# Designing a nanobody against a Clostridium helix-turn-helix protein

The target is a helix-turn-helix domain-containing protein from Clostridium.

Target sequence: MSRKSKVSTEIKVQAVEDYLRGIKSLSEISNELNIYKSAISAWVRKYKTFGKEGLLNKGYNISYSAQLKTQ

Starting nanobody, numbered sequentially: QVQLQESGGGLVQAGGSLRLSCTTSGLTSSINVLSWFRQAPGEEREFVGAIRVRSGRTDYADSVKGRFTISRDNAKNTFYLQMNSLKTEDTAVYYCAARAFKPDGDDDDHLYWGQGTQVTVSS

Computed backbone of the complex, before any changes:
């Protein structure tokens, strides 16, 4: 089963920018990448907060960052 | 559902200006992004620019940055594309599109499209 996190930073950035530009819906991105909408929504939030650096695969764990924000 | 209608297209000389309008109706409060696209004959549809409705932030394709401006009339359900310093390469059918949340979908969304308006830039 290949739902493991294999999405490169470049693919995440493109997906988020397509979403924010209204080029694609959340549903379209989810289907194209085979990624849950909730994960894509999290990428959008990180991008809005930290820019492209928020989407790095190492050193930027979504669960870690989310816990820090909820303080 | 959301309906979109473009207007304001026409013939203009290079170096001139033109303002396109996109009038929205229906469930307009569900729109979160309003975008402009264009398509020349034999080419793929190209992103031109977008406005994020809640924040007012805008974004533009590099080819139009500094020449085109998206704005909104808050009292009306209308968005504008101001096109200045027009070039023959800007000749295309221009479309507005809206991404909107469906009323009964949790994270479900949909893209709605207008019919398009022709812009022709003559040299």
């Amino acid at each position: 089963m290949s739902r493991k996190s294999k999405v490169s930073t470049e693919i995440k950035v493109q997906a988020v920018e397509d979403y924010l530009r209204g080029i694609k819906s959340l549903s379209e991105i989810s289907n194209e990448l085979n990624i849950y909408k909730s994960a894509i929504s999290a990428w959008v939030r990180k991008y809005k907060t930290f820019g492209k650096e928020g989407l790095l695969n190492k050193g930027y764990n979504i669960s870690y960052s989310a816990q820090l924000k909820t303080q | 559902q959301v309906q979109l209608q473009e207007s304001g297209g026409g013939l203009v000389q290079a170096g001139g200006s033109l303002r396109l309008s996109c009038t929205t109706s229906g469930l307009t409060s569900s729109i979160n992004v309003l975008s402009w696209f264009r398509q020349a004959p034999g080419e793929e549809r190209e992103f031109v620019g977008a406005i994020r409705v809640r924040s007012g932030r805008t974004d533009y394709a590099d080819s139009v940055k500094g020449r085109f401006t998206i704005s909104r009339d808050n009292a009306k359900n209308t968005f504008y594309l101001q096109m200045n310093s027009l070039k023959t390469e800007d000749t295309a059918v221009y479309y507005c599109a809206a991404r909107a949340f469906k009323p009964d979908g949790d994270d479900d969304d949909h893209l709605y499209w207008g019919q398009g308006t022709q812009v022709t830039v003559s040299s």

Nothing here has been measured; every structure and effect is predicted.

## The CDR3 loop

Problem: Binder Asp108 hydrogen-bonds to target Ser27 and forms a salt bridge with Lys37. For predicted binding, is D108S an upgrade or a downgrade from the starting design, our reference?

Solution: A downgrade. Serine only grazes both residues, probably lacking the reach and charge to hold the lysine.

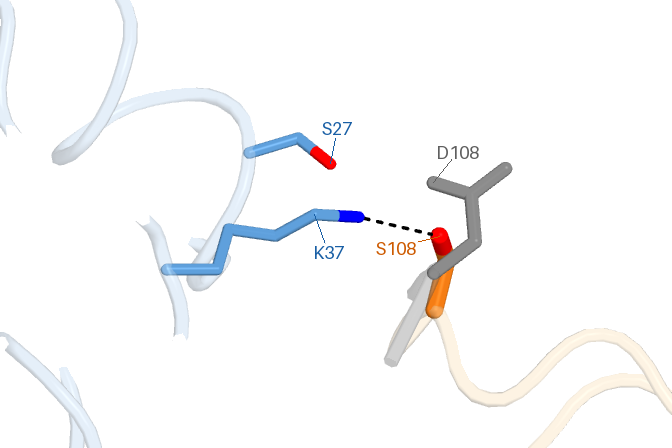
D108S beside target Ser27 and Lys37, with the old side chain gray, the new one orange and target residues blue. In every panel, a dashed line is a polar contact in that particular model; the discussion ignores those that don't recur across predictions.

Problem: Binder Lys102 has no lasting target contact. Does K102V raise, lower or preserve predicted binding?

Solution: It lowers it. Valine makes no lasting contact either, but binder Arg99 and Asp109 lose contacts with target Ser25 and Ser27, respectively, suggesting an indirect effect through the loop.

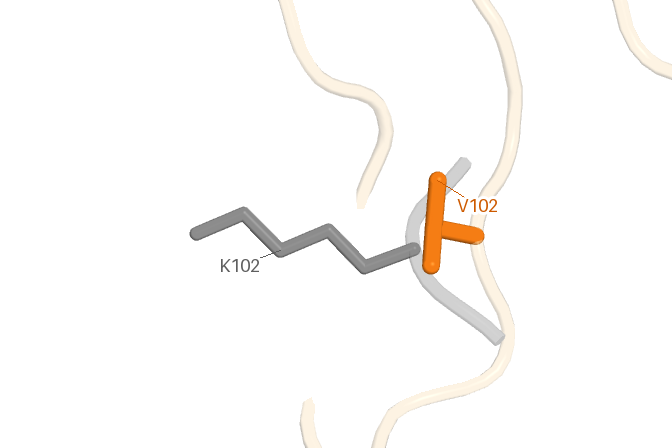
K102V, with no target residue close enough to draw.

Problem: Binder Leu111 rests against target Lys24. Is L111T predicted to be beneficial, detrimental or neutral?

Solution: Detrimental. No reliable binding pose emerges. Smaller, polar threonine may cover the lysine's hydrocarbon stem poorly.

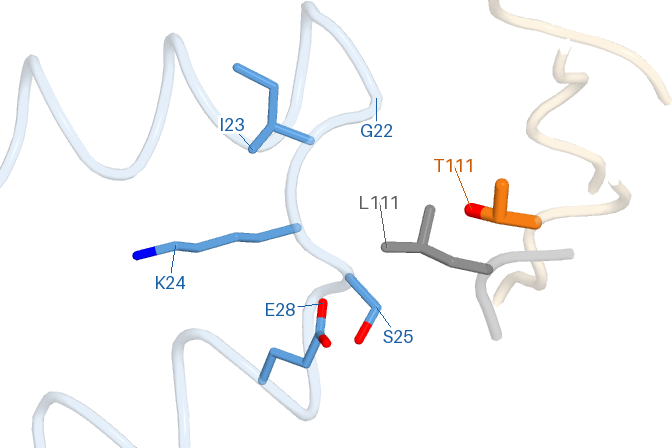
L111T near target Ile23, Lys24 and Ser25.

Problem: Binder Arg99 touches target Tyr19 and Ser25 and hydrogen-bonds to Tyr19's backbone; binder Lys102 has no steady partner. How do R99L and K102V together affect predicted recognition?

Solution: Recognition suffers badly, and the pose becomes uncertain. Leucine cannot supply that hydrogen bond, but K102V already hurts alone, so leucine's share is unknown.

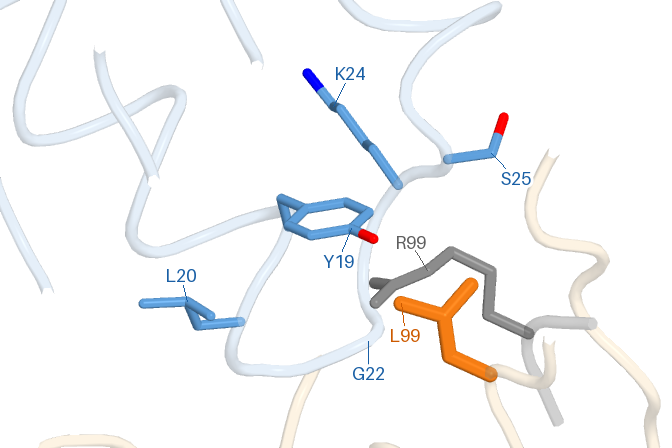
R99L near target Tyr19, Gly22 and Ser25.

## Around target Arg21 and Gly22

Problem: Binder Ala50, in CDR2, lies against target Arg21. Is A50I a predicted upgrade or downgrade?

Solution: A large downgrade, with no dependable pose. Isoleucine probably crowds the space that Arg21 occupies.

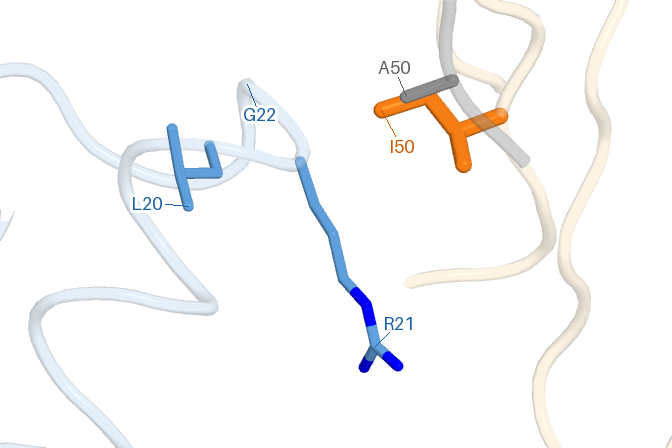
A50I beside target Leu20, Arg21 and Gly22.

Problem: Binder Ser35 hydrogen-bonds to target Arg21's backbone, while binder Asp59 touches that arginine and pairs with its charge. Does S35P with D59G raise, lower or preserve predicted binding?

Solution: It lowers it sharply, leaving the pose unresolved. Proline lacks the hydroxyl and glycine the charge, so either could be responsible.

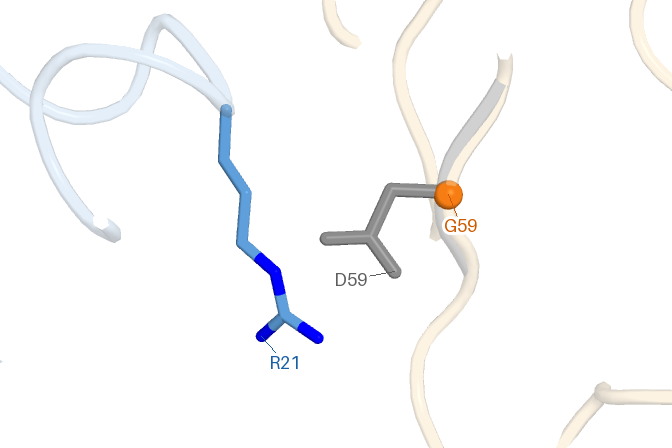
D59G near target Arg21, with the variant overlaid on the reference pose.

Problem: Binder Val33, in CDR1, sits against target Gly22. Which label fits V33Y's predicted effect: beneficial, detrimental or neutral?

Solution: Detrimental. Tyrosine touches target Leu20 and Arg21 and hydrogen-bonds to target Tyr47, but the pose shifts. Binder Phe37 and Leu111 now meet target Gly22, while the binder-to-target pairs Arg52–Leu20, Arg99–Ser25 and Asp108–Lys37 separate. Accommodating the ring apparently costs more than it gains.

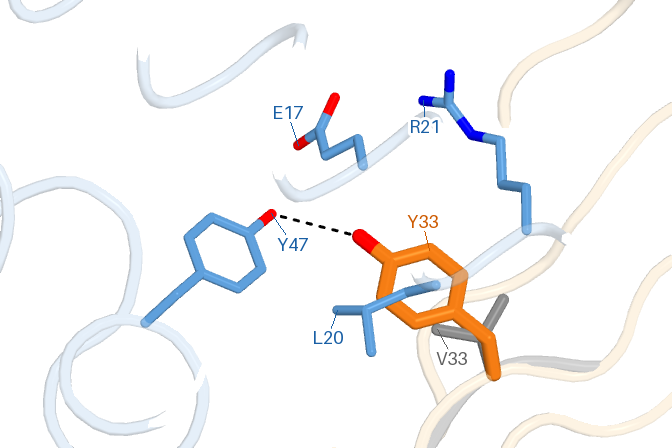
V33Y near target Leu20, Arg21 and Tyr47, with the old binder overlaid on the new pose.

Problem: Binder Ser35 bonds to target Arg21's backbone; binder Arg99 engages target Tyr19 and Ser25. What happens to predicted recognition with S35T and R99Y?

Solution: It suffers greatly, and no trustworthy pose appears. Threonine's extra methyl or tyrosine's rigid ring may fit poorly; the pair cannot distinguish them.

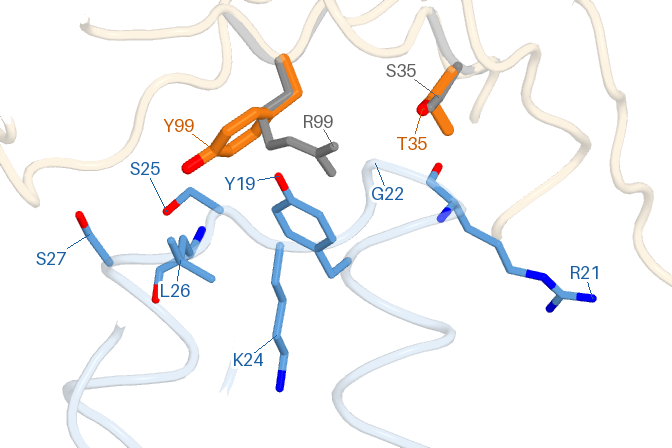
R99Y and S35T near target Tyr19, Arg21 and Ser25, overlaid on the reference pose.

## CDR3 and the neighboring loops

Problem: Binder Asp106 makes no steady target contact. Is D106G an upgrade or a downgrade for predicted binding?

Solution: An upgrade, and this design becomes the reference. Glycine has no steady contact either, but binder Asp107 gains a salt bridge with target Lys37, and binder Arg99 a hydrogen bond to target Lys24's backbone. Added flexibility or less crowded negative charge may help the loop settle, although binder Arg52 now approaches the like-charged target Lys48.

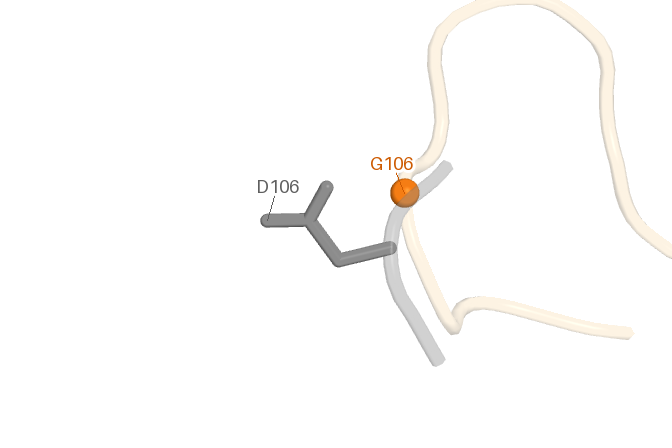
D106G, with no target residue close enough to draw.

Problem: Binder Asp59 touches target Arg21 and forms a salt bridge with it. Does D59W raise, lower or preserve predicted binding?

Solution: It lowers it greatly, with no credible pose. Tryptophan can stack on arginine, but here it seems a poor substitute for a compact negative charge.

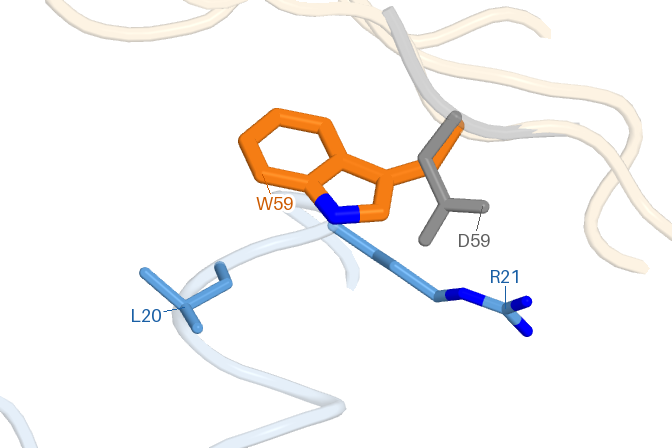
D59W near target Leu20 and Arg21, overlaid on the reference pose.

Problem: Binder Arg99 touches target Tyr19 and Ser25 and bonds to the backbones of Tyr19 and Lys24. Would you expect R99S to be beneficial, detrimental or neutral?

Solution: Strongly detrimental in the prediction, which settles on no clear pose. Serine is probably too short to fill this space.

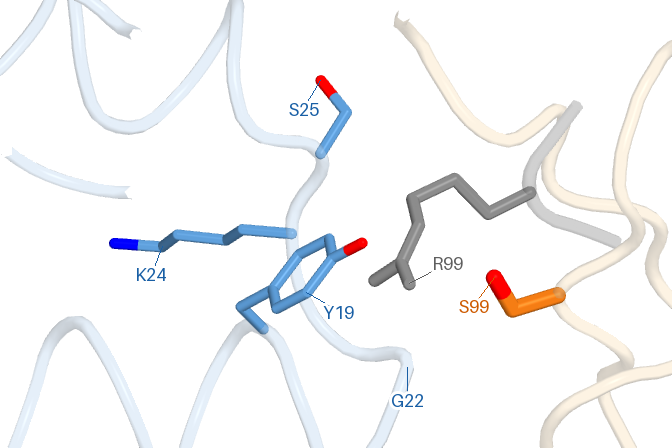
R99S near target Tyr19, Lys24 and Ser25.

Problem: Binder Val33 touches target Gly22, and binder Arg99 contacts target Tyr19, Lys24 and Ser25. How does predicted recognition respond to V33I with R99F?

Solution: It suffers severely, and the pose is uncertain. Both edits may add awkward bulk, though neither is isolated.

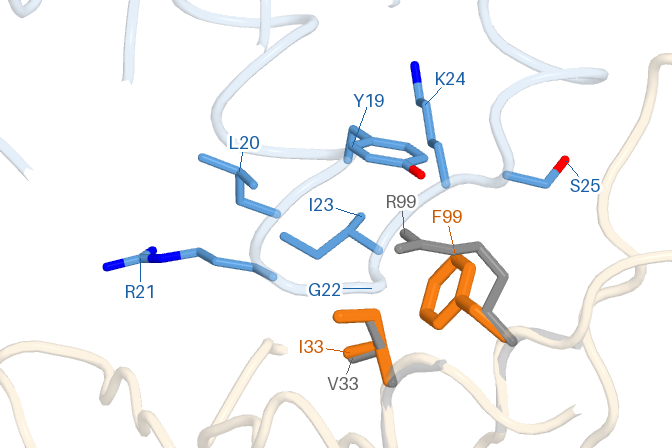
R99F and V33I near target Tyr19, Gly22 and Ser25, overlaid on the reference pose.

Problem: Binder Ala50 contacts target Arg21. Is A50L a predicted upgrade or downgrade?

Solution: A large downgrade, without a reliable pose. Leucine branches differently from isoleucine yet fares similarly, pointing to size as the difficulty.

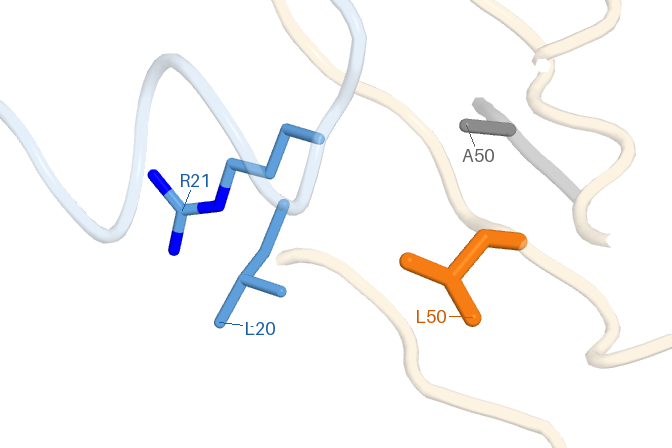
A50L beside target Leu20 and Arg21.

Problem: Binder Asp59 pairs with target Arg21. Binder Asp109 touches target Ser25 and Leu26 and hydrogen-bonds to Leu26 and Ser27. Does D59R with D109S raise, lower or preserve predicted binding?

Solution: It lowers it steeply, and no convincing pose remains. Arginine could repel target Arg21, and serine could weaken the hydrogen-bond network; their shares are unknown.

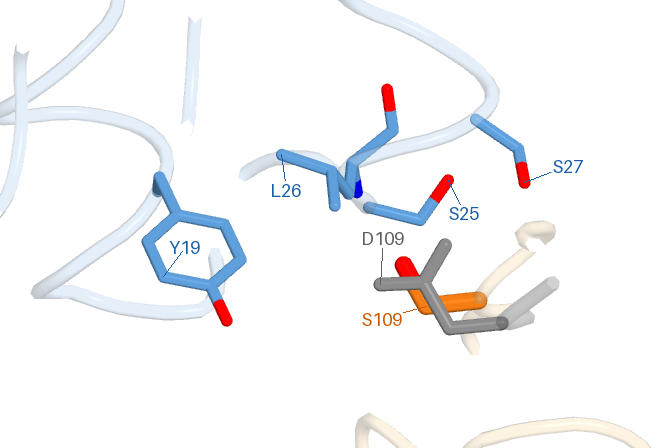
D109S near target Ser25, Leu26 and Ser27, overlaid on the reference pose.

## Around target Tyr19 and Lys24 to Ser27

Problem: Binder Lys102 has no steady partner, and binder Leu111 touches target Lys24. Is K102V with L111I predicted to be beneficial, detrimental or neutral?

Solution: Beneficial, and both edits enter the reference. Ile111 touches target Lys24 and Ser25, binder Tyr60's backbone hydrogen-bonds to target Arg21, and Val102 has no lasting contact. Isoleucine may fit better, but K102V's earlier loss came without D106G, so neither edit can take sole credit.

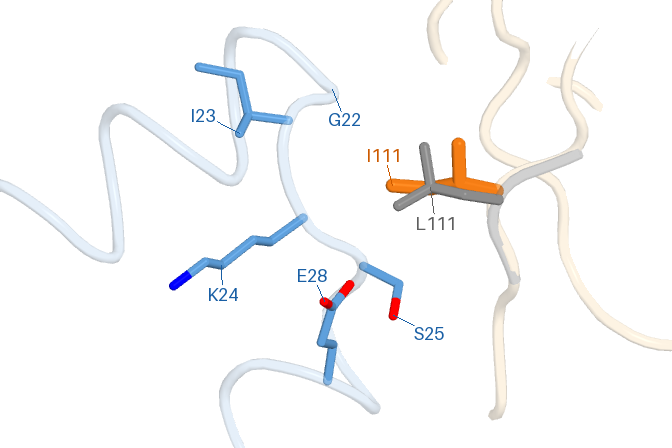
L111I near target Ile23, Lys24 and Ser25.

Problem: Binder Asp59 pairs with target Arg21; binder Arg99 contacts target Tyr19, Lys24 and Ser25. What do D59L and R99W do to predicted recognition?

Solution: Recognition suffers heavily, with no dependable pose. The missing salt bridge, tryptophan's bulk or both could explain it.

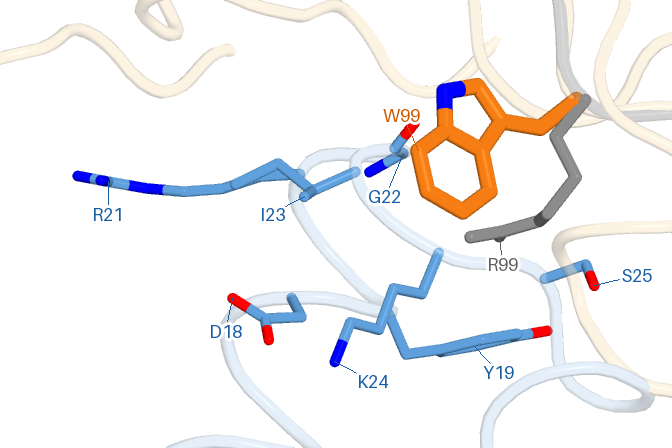
R99W near target Tyr19, Lys24 and Ser25, overlaid on the reference pose.

Problem: Binder Asp107 pairs with target Lys37, and binder Asp109 holds target Ser25 through Ser27. Is D107K with D109G a predicted upgrade or downgrade?

Solution: A large downgrade. Neither new residue keeps a steady contact. Binder Asp108 takes over hydrogen bonding to target Ser25 through Ser27 but abandons Lys37, and the binder-to-target contacts Tyr60–Arg21 and Arg99–Ser25 disappear. One aspartate apparently cannot serve both sites.

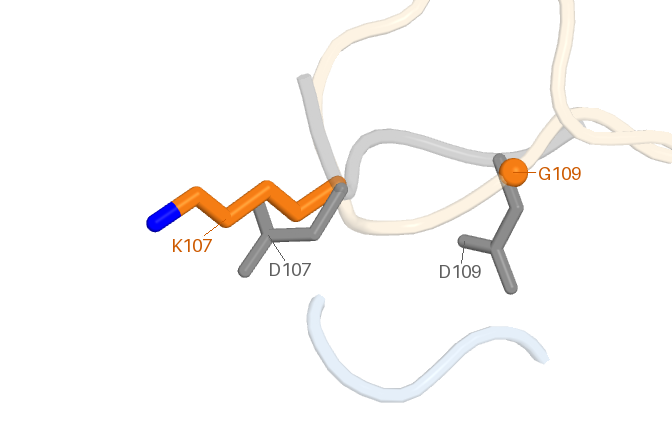
D109G and D107K, with the old binder overlaid on the new pose and no target residue close enough to draw.

Problem: Binder Arg99 still touches target Tyr19 and Ser25 and bonds to the backbones of Tyr19 and Lys24. Does R99L raise, lower or preserve predicted binding?

Solution: It raises it, giving a new reference. Leucine fits against target Tyr19, Gly22 and Ser25, which seems to outweigh losing arginine's hydrogen bonds and binder Tyr60's bond to target Arg21. R99L with K102V fared far worse without D106G and L111I, so the surrounding loop appears to matter.

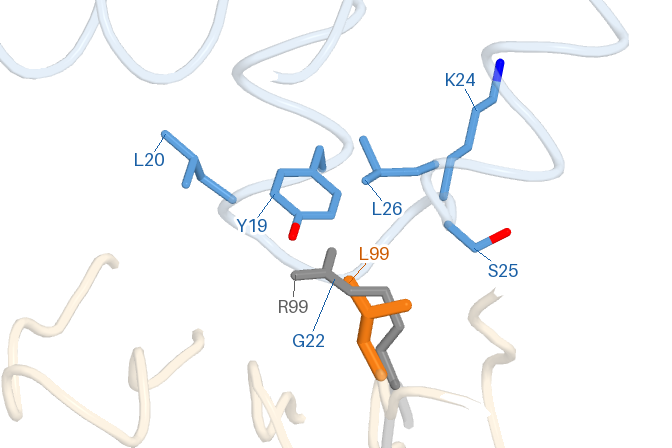
R99L near target Tyr19, Gly22 and Ser25.

Problem: Binder Ile111 rests against target Lys24. Is I111F predicted to be beneficial, detrimental or neutral?

Solution: Strongly detrimental. Phenylalanine touches target Gly22 instead, binder Leu99 loses that contact, and binder Asp109 loses hydrogen bonds to target Ser27. The ring probably displaces its neighbors.

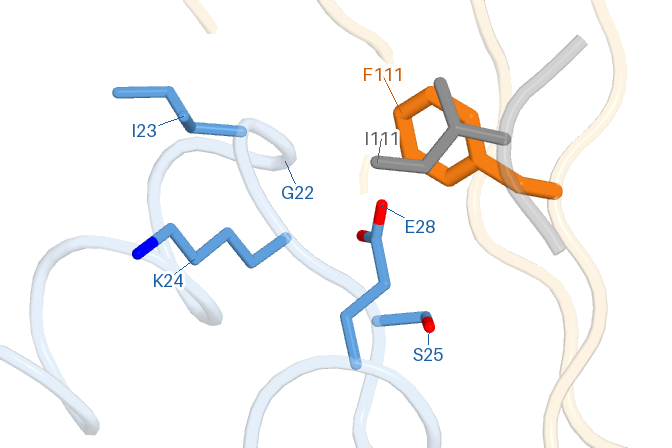
I111F near target Gly22, Lys24 and Ser25.

## The whole interface

The best design carries R99L, K102V, D106G and L111I. It is predicted to bind far better than the start, with a confidently modelled interface.

Final sequence: QVQLQESGGGLVQAGGSLRLSCTTSGLTSSINVLSWFRQAPGEEREFVGAIRVRSGRTDYADSVKGRFTISRDNAKNTFYLQMNSLKTEDTAVYYCAALAFVPDGGDDDHIYWGQGTQVTVSS

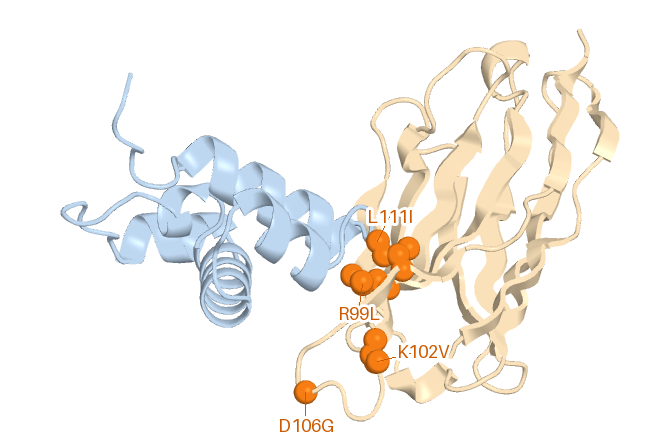
The final complex, with the target pale blue, the binder pale orange and the changed side chains as orange spheres.

Around target Arg21, the predictions favor a small binder Ala50, the negative charge of Asp59 and a hydrogen bond from Ser35. Binder Phe37 and Phe47 cover target Ile23, Val33 and Arg52 meet target Leu20, and Asn32 hydrogen-bonds to target Tyr19.

In CDR3, they favor medium-sized aliphatic side chains: Leu99 against target Tyr19, Gly22 and Ser25, and Ile111 against target Lys24. Leu99 is favored only in the loop that also carries Val102, Gly106 and Ile111. Binder Asp109 holds target Ser25 through Ser27, while Asp107 and Asp108 pair with target Lys37.

The predictions argue against enlarging binder position 50, removing the contacting aspartates, and placing small polar residues at 99 or 111. Every design that introduces an aromatic ring at 33, 59, 99 or 111 also fares worse, although at 99 the rings always come with another edit.